User: The target is a bacterial thioredoxin: MKTTDSLEHFNQLVAQSQGLLAYFSHERCNVCKTLKPKLSEEFQKQFPLMEQVYVDVEKIPDLAAQYSVFTVPVILIFFEGRETFRKARNVGVDELLNLVNRPYQLLFD
The starting minibinder is: MSMAEEVERKIDEIEEKYGDPMARGLLAAVVRLAIEGDRARLERKRRKMLAAAEDEEERRMFEEMFRFAYELLEEVERRGAASR

Modelled complex:
């Protein structure tokens, strides 16, 4: 999972990716530390054509604000530059994978 | 109204009509094929998506998406022909 350094880079990733997983967190979140590797690994296995990006909300707070991310963890899913799903705090990885699978199969064949 | 504004309006219309958040990304994808003028890929995508539709409502949504995309493709092709 790559890390974005700026709002401009993130907006470019959103605009240019056919599918994008954006993970909003920070290093002091213990739940986020456990969730991140599980999420990244499972997405790579099931959705290898989706791009993945990590956003540190403490390093880039204006990015979090622009996307209305007020807590962590938050997961945003984009297809063709459009925010399609938004999940926070209580996200189960398996539940998210099931949700993403349908549009992924339709878009990526 | 510009083509871009027409696309945004249609994306909002279909998502609202069918209550399906994946409509935004799906329509954006098929519109991209139309704007690129890629008739062959648009036709292949249409066949695959319609075959994968899970129920009649989803099928109607996909049909509406492709009807709109073909209208855009025809406009793109007309503009290309007029430029020559």
């Amino acid at each position: 999972m790559k890390t974005t350094d700026s709002l401009e880079h993130f907006n470019q990733l959103v605009a240019q990716s056919q599918g994008l997983l954006a993970y909003f967190s920070h290093e002091r979140c213990n739940v986020c530390k456990t969730l991140k590797p599980k999420l990244s690994e499972e997405f790579q296995k099931q959705f290898p054509l989706m791009e993945q990006v990590y956003v540190d909300v403490e390093k880039i707070p204006d990015l979090a604000a622009q996307y209305s991310v007020f807590t962590v963890p938050v997961i945003l899913i984009f297809f063709e530059g459009r925010e399609t799903f938004r999940k926070a705090r209580n996200v189960g990885v398996d539940e998210l994978l099931n949700l993403v699978n349908r549009p992924y199969q339709l878009l990526f064949d | 109204m510009s083509m871009a504004e027409e696309v945004e309006r249609k994306i909002d219309e279909i998502e609202e009509k069918y209550g399906d958040p994946m409509a935004r990304g799906l329509l954006a994808a098929v519109v991209r094929l139309a704007i690129e003028g890629d008739r062959a890929r648009l036709e292949r995508k249409r066949r695959k998506m319609l075959a994968a539709a899970e129920d009649e409502e989803e099928r109607r949504m996909f049909e509406e998406m492709f009807r709109f995309a073909y209208e855009l493709l025809e406009e793109v092709e007309r503009r290309g022909a007029a430029s020559r």
Where do they meet?

Reply: The site spans the target's helical residues R102, P103, Q105, L106 and L107, strand residues F79, R82, T84 and F85, and loop residues E80, F108 and D109. Every residue named below position 79 is the binder's. Structures and binding changes alike are computed, not measured in a lab.

User: Each step builds on the best design so far, the parent sequence. Loop residue E54 forms a salt bridge with R102, and F62 in helix 4 rests against L106. Could E54→R/F62→R cost the binder some grip?

Reply: Yes, the predicted grip loosens sharply, and no reliable pose emerges. Losing a salt bridge and putting charge beside a leucine could each contribute.

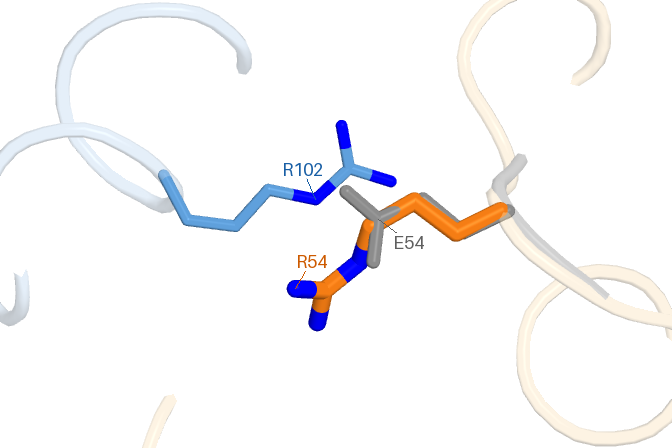
E54→R, overlaid on the parent's pose near R102, with the old side chain gray, the new one orange and target residues blue. Here and below, any dashes link polar atoms that lie close in one sampled model; the text follows the consensus of the predictions, so the two can differ.

User: G25 in helix 2 grazes F79, E80, R82 and L107, and K48 in helix 3 grazes D109. Does G25→A/K48→Q make a better binder?

Reply: No, it's predicted to be about the same, so the parent stays. A25 meets F79 and Q48 hydrogen-bonds to D109, without evident benefit.

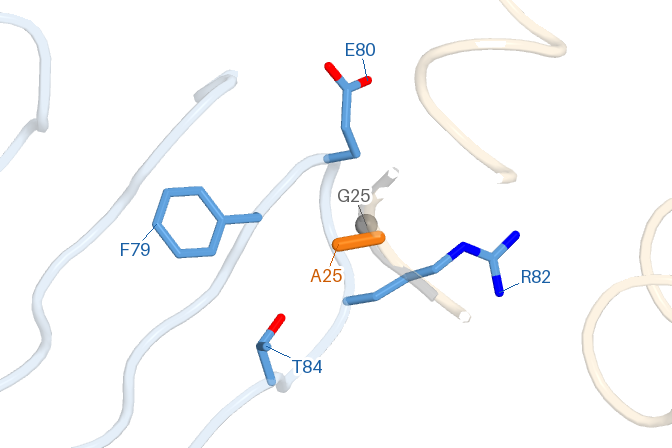
G25→A with the target's F79, E80, R82 and T84.

User: E8 in helix 1 pairs with R82, while loop residue P21 skims T84 and F85. Does E8→H/P21→I improve binding over the parent sequence?

Reply: No, predicted binding declines steeply. I21 settles against F85, but H8 hardly reaches R82, and M22 and F62 lose L106. The broken salt bridge or a less rigid loop may be responsible.

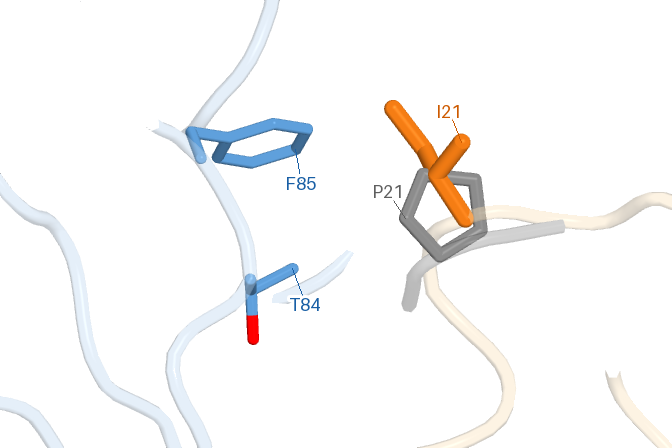
P21→I with the target's T84 and F85.

User: E54 and helix 4's E58 both form salt bridges with R102. Is E54→L/E58→K harmful or helpful?

Reply: Very harmful, according to the prediction, which finds no dependable pose. Removing both acids probably leaves R102 without a charge partner.

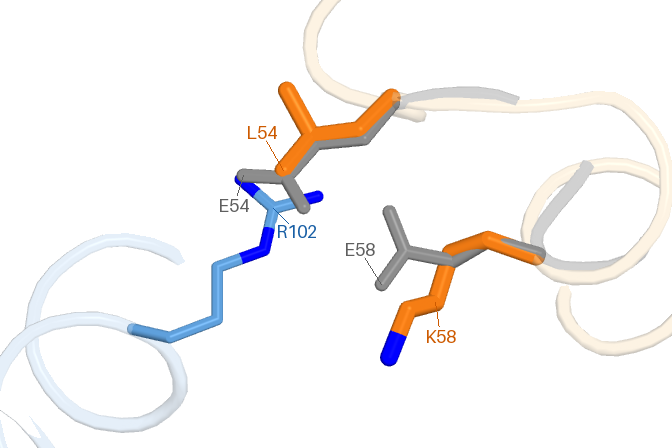
E54→L/E58→K, overlaid on the parent's pose near R102.

User: E8 pairs with R82, and the backbone of A52 in helix 3 hydrogen-bonds to R102. Should E8→K/A52→V go into affinity maturation?

Reply: No, it's predicted to undermine binding badly. V52 keeps the backbone bond, but K8 has no lasting target contact. Reversing the charge facing R82 is a plausible cause, though β-branched valine also suits helices poorly.

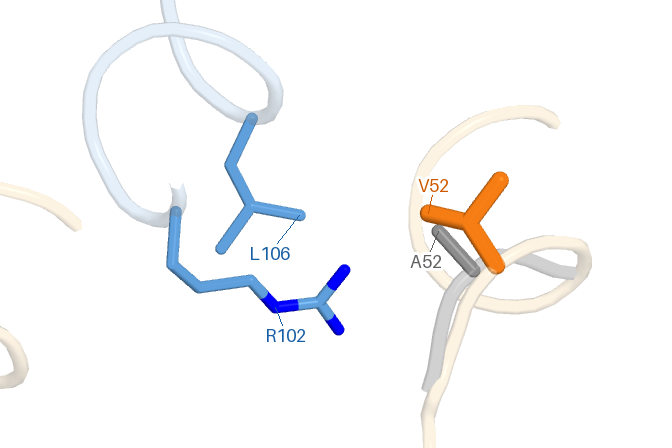
A52→V with the target's R102 and L106.

User: K48 lies at the edge of D109, and E58 pairs with R102. Is K48→Y/E58→L predicted to improve on the parent sequence?

Reply: No, it's a long way backward, with no trustworthy pose. Both variants lacking E58 fare badly, which suggests its charge matters, although neither isolates it.

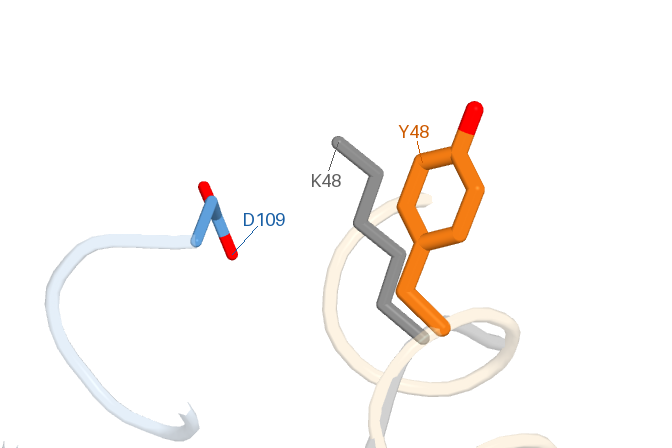
K48→Y, overlaid on the parent's pose near D109.

User: K48 brushes D109, and F62 leans on L106. Could K48→Q/F62→V weaken the grip?

Reply: Yes, the modelled grip loosens greatly, and the pose becomes uncertain. K48→Q is tolerated alongside G25→A, so suspicion falls on F62→V. Valine is probably too short to replace the ring against L106.

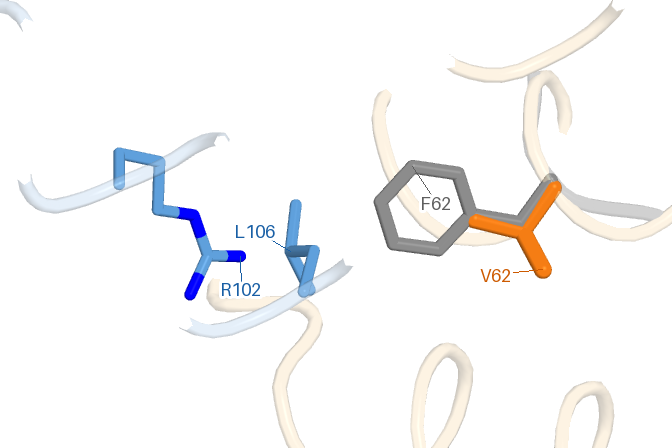
F62→V, overlaid on the parent's pose near R102 and L106.

User: A52's backbone and E54's side chain both engage R102, while E77 in helix 4 has no regular target contact. Does A52→M/E54→R/E77→K make a better binder?

Reply: Yes, in the prediction it does, and this becomes the parent sequence. M52 keeps the backbone bond and reaches Q105 and L106, while K48 gains hydrogen bonds to the backbone of Q105 and F108. R54 lies against R102 despite their like charges, and K77 stays off the interface. The added packing may explain the gain, though no swap is isolated. Since R54 is tolerated here, F62→R looks the likelier problem in the first step.

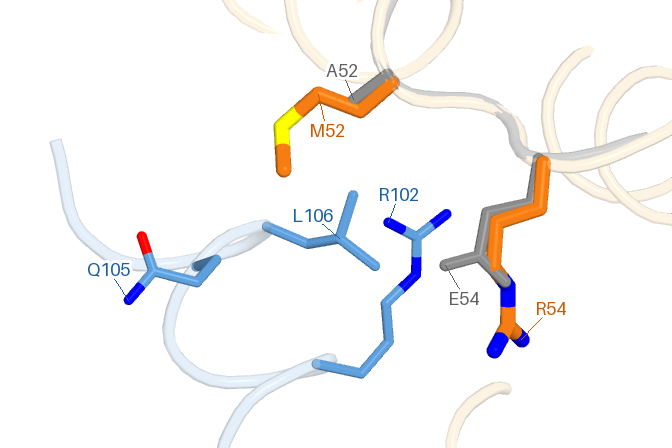
A52→M/E54→R with the target's R102, Q105 and L106.

User: E8 pairs with R82, and L26 in helix 2 covers L106 and L107. K48 now touches L106 and pairs with D109, besides bonding to the target's backbone. Does E8→K/L26→V/K48→H improve binding?

Reply: No, predicted binding declines. K8 only grazes R82, V26 hardly reaches the leucines, and H48 loses its hold on the target. New contacts from I11, R24 and G25 along the target's strand apparently cannot compensate.

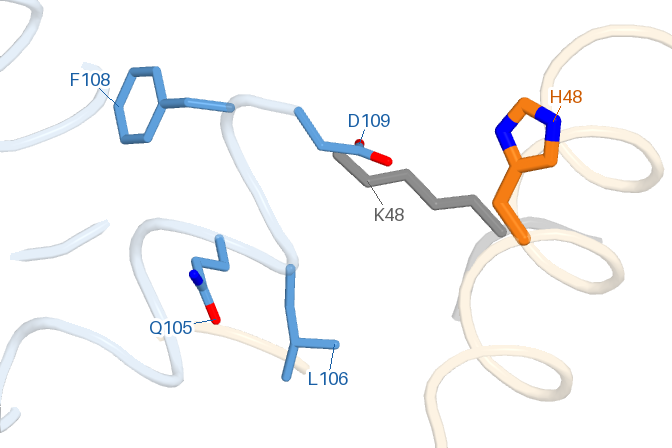
K48→H with the target's Q105, L106, F108 and D109.

User: Neither V7 in helix 1 nor V30 in helix 2 consistently touches the target. Is V7→A/V30→P harmful or helpful?

Reply: Severely harmful, by the prediction. Neither new residue engages the target, yet M22 leaves L106 and picks up F85, and L26 gains P103. Proline probably distorts helix 2, which carries both of those side chains.

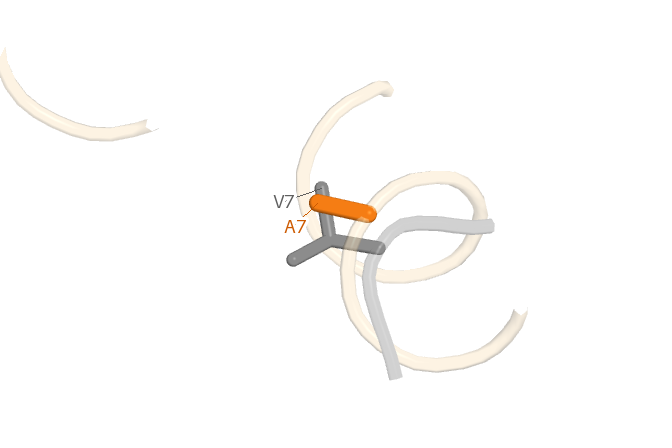
V7→A, with no target residue close enough to draw.

User: E15 in helix 1 has no stable target contact, and R24 in helix 2 presses against the similarly charged R82. Should E15→H/R24→K go into affinity maturation?

Reply: Yes, it's predicted to boost binding, and both swaps enter the parent sequence. K24 still lies against R82, but their charges no longer sit close, so repulsion may ease. H15 stays off the interface, though an indirect contribution is possible.

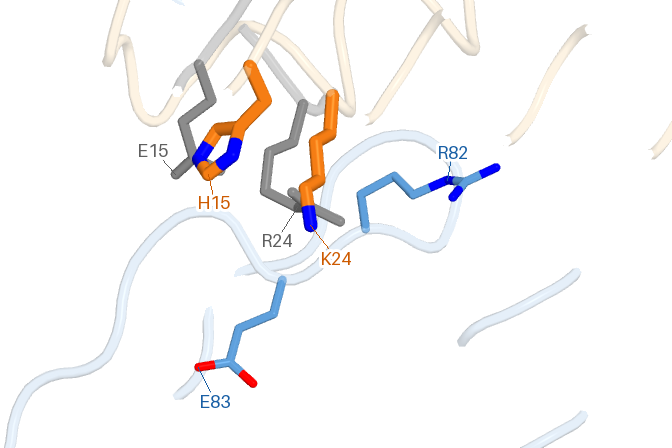
E15→H/R24→K with the target's R82 and E83.

User: M3 in helix 1, D55 in a loop and F68 in helix 4 all lack persistent target contacts. Is M3→I/D55→S/F68→Y a predicted improvement?

Reply: No, it's roughly equal, and the parent stays. The replacements don't engage the target either and presumably leave the fold intact.

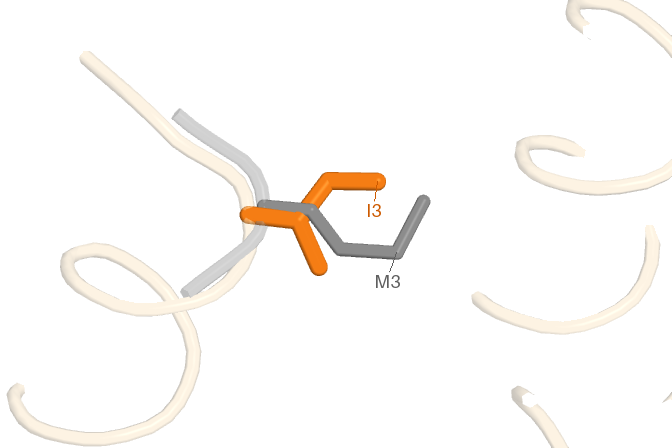
M3→I, with no target residue near enough to show.

User: L26 sits against L106 and L107, and loop residue A53 skims R102. Could L26→R/A53→R cost some grip?

Reply: Yes, the computed grip loosens drastically, leaving no credible pose. R26 would push a charge into a hydrophobic patch, and R53 would add positive charge near R102. Either could be costly.

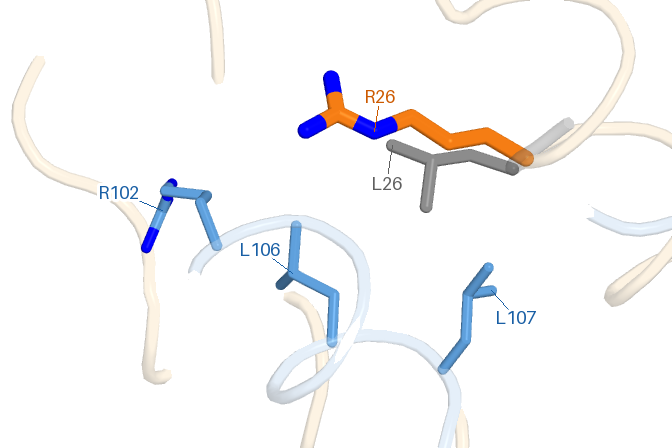
L26→R, overlaid on the parent's pose near R102, L106 and L107.

User: A28 in helix 2 only brushes E80 and R82, and M49 in helix 3 contacts L106. Does A28→V/M49→W make a better binder?

Reply: Yes, it's predicted to, and it becomes the parent sequence. V28 fits against E80 and R82. W49 covers L106 and L107 and hydrogen-bonds to L106's backbone, a bond K45 gives up. Both larger side chains plausibly fill spare room, so the credit can't be divided.

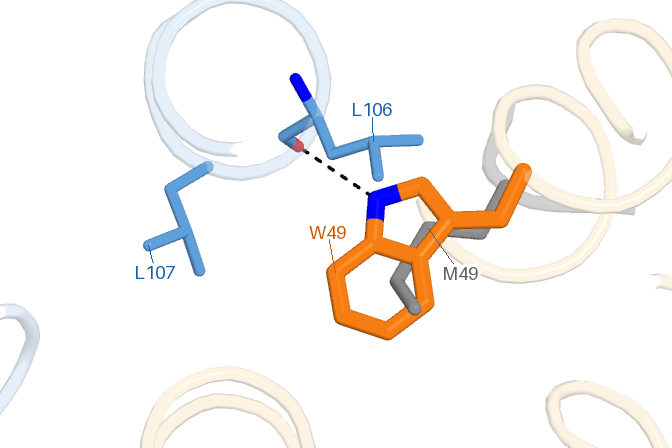
M49→W with the target's L106 and L107.

User: M22 in helix 2 touches R102, P103 and L106. M52 engages R102, Q105 and L106, and R54 lies against R102. Does M22→Y/M52→Y/R54→W improve binding?

Reply: No, predicted binding falls a long way. Y52 keeps its predecessor's contacts and W54 still meets R102, but Y22 trades L106 for F85, and K48 also loses L106. Three bulky rings may disturb the fit around that leucine.

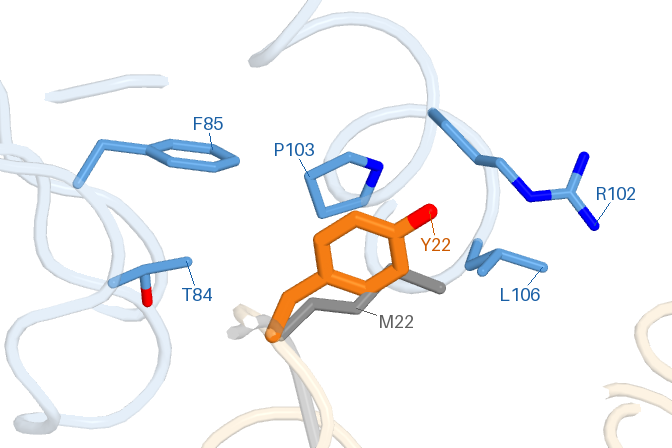
M22→Y with the target's T84, F85, R102, P103 and L106.

User: P21 now rests on T84 and F85, M52 lies against Q105 and L106, and E58 pairs with R102. Is P21→D/M52→K/E58→K harmful or helpful?

Reply: Strongly harmful, the prediction suggests. D21 hardly touches the strand, and K58 lets go of R102. K52 pairs with D109, but K45 loses that partner and K48 loses Q105 and L106. The new salt bridge seems to displace an existing one while other contacts erode.

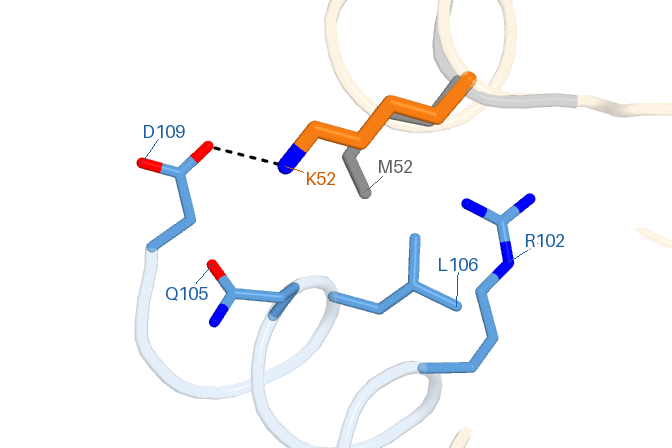
M52→K with the target's R102, Q105, L106 and D109.

User: Which design comes out best overall?

Reply: It carries E15→H/R24→K/A28→V/M49→W/A52→M/E54→R/E77→K and is predicted to bind far better than the start, with a confidently modelled interface.
Its sequence is: MSMAEEVERKIDEIHEKYGDPMAKGLLVAVVRLAIEGDRARLERKRRKWLAMARDEEERRMFEEMFRFAYELLEEVKRRGAASR

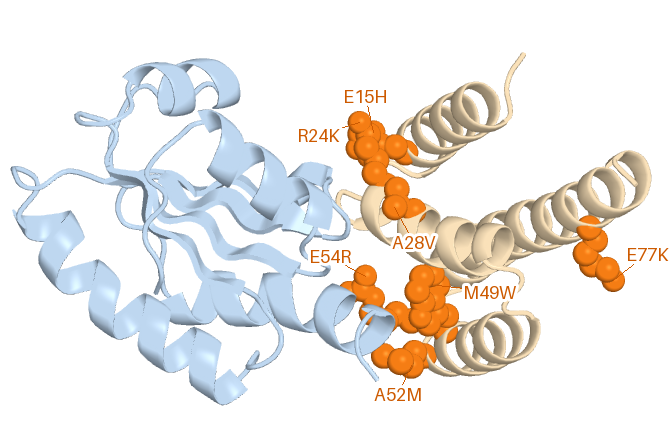
The final complex, with the target pale blue, the binder pale orange and side chains that differ from the start as orange spheres.

User: What does this target want from a binder?

Reply: The predictions favor hydrophobic cover around the target's L106 and L107, supplied by the binder's M22, L26, W49, M52 and F62, with P21 against T84 and F85 and V28 against E80 and R82.

Around that core they favor complementary charges: the binder's E8 for R82, E58 for R102, R32 for E80, and K45 and K48 for D109. Lysine appears to suit position 24, and position 54 need not be acidic.

They disfavor variants that remove the acid at 8 or 58, shrink or charge 26 or 62, crowd in several aromatic rings near R102, or put proline inside helix 2. Because the swaps come in groups, each position's individual role remains an inference.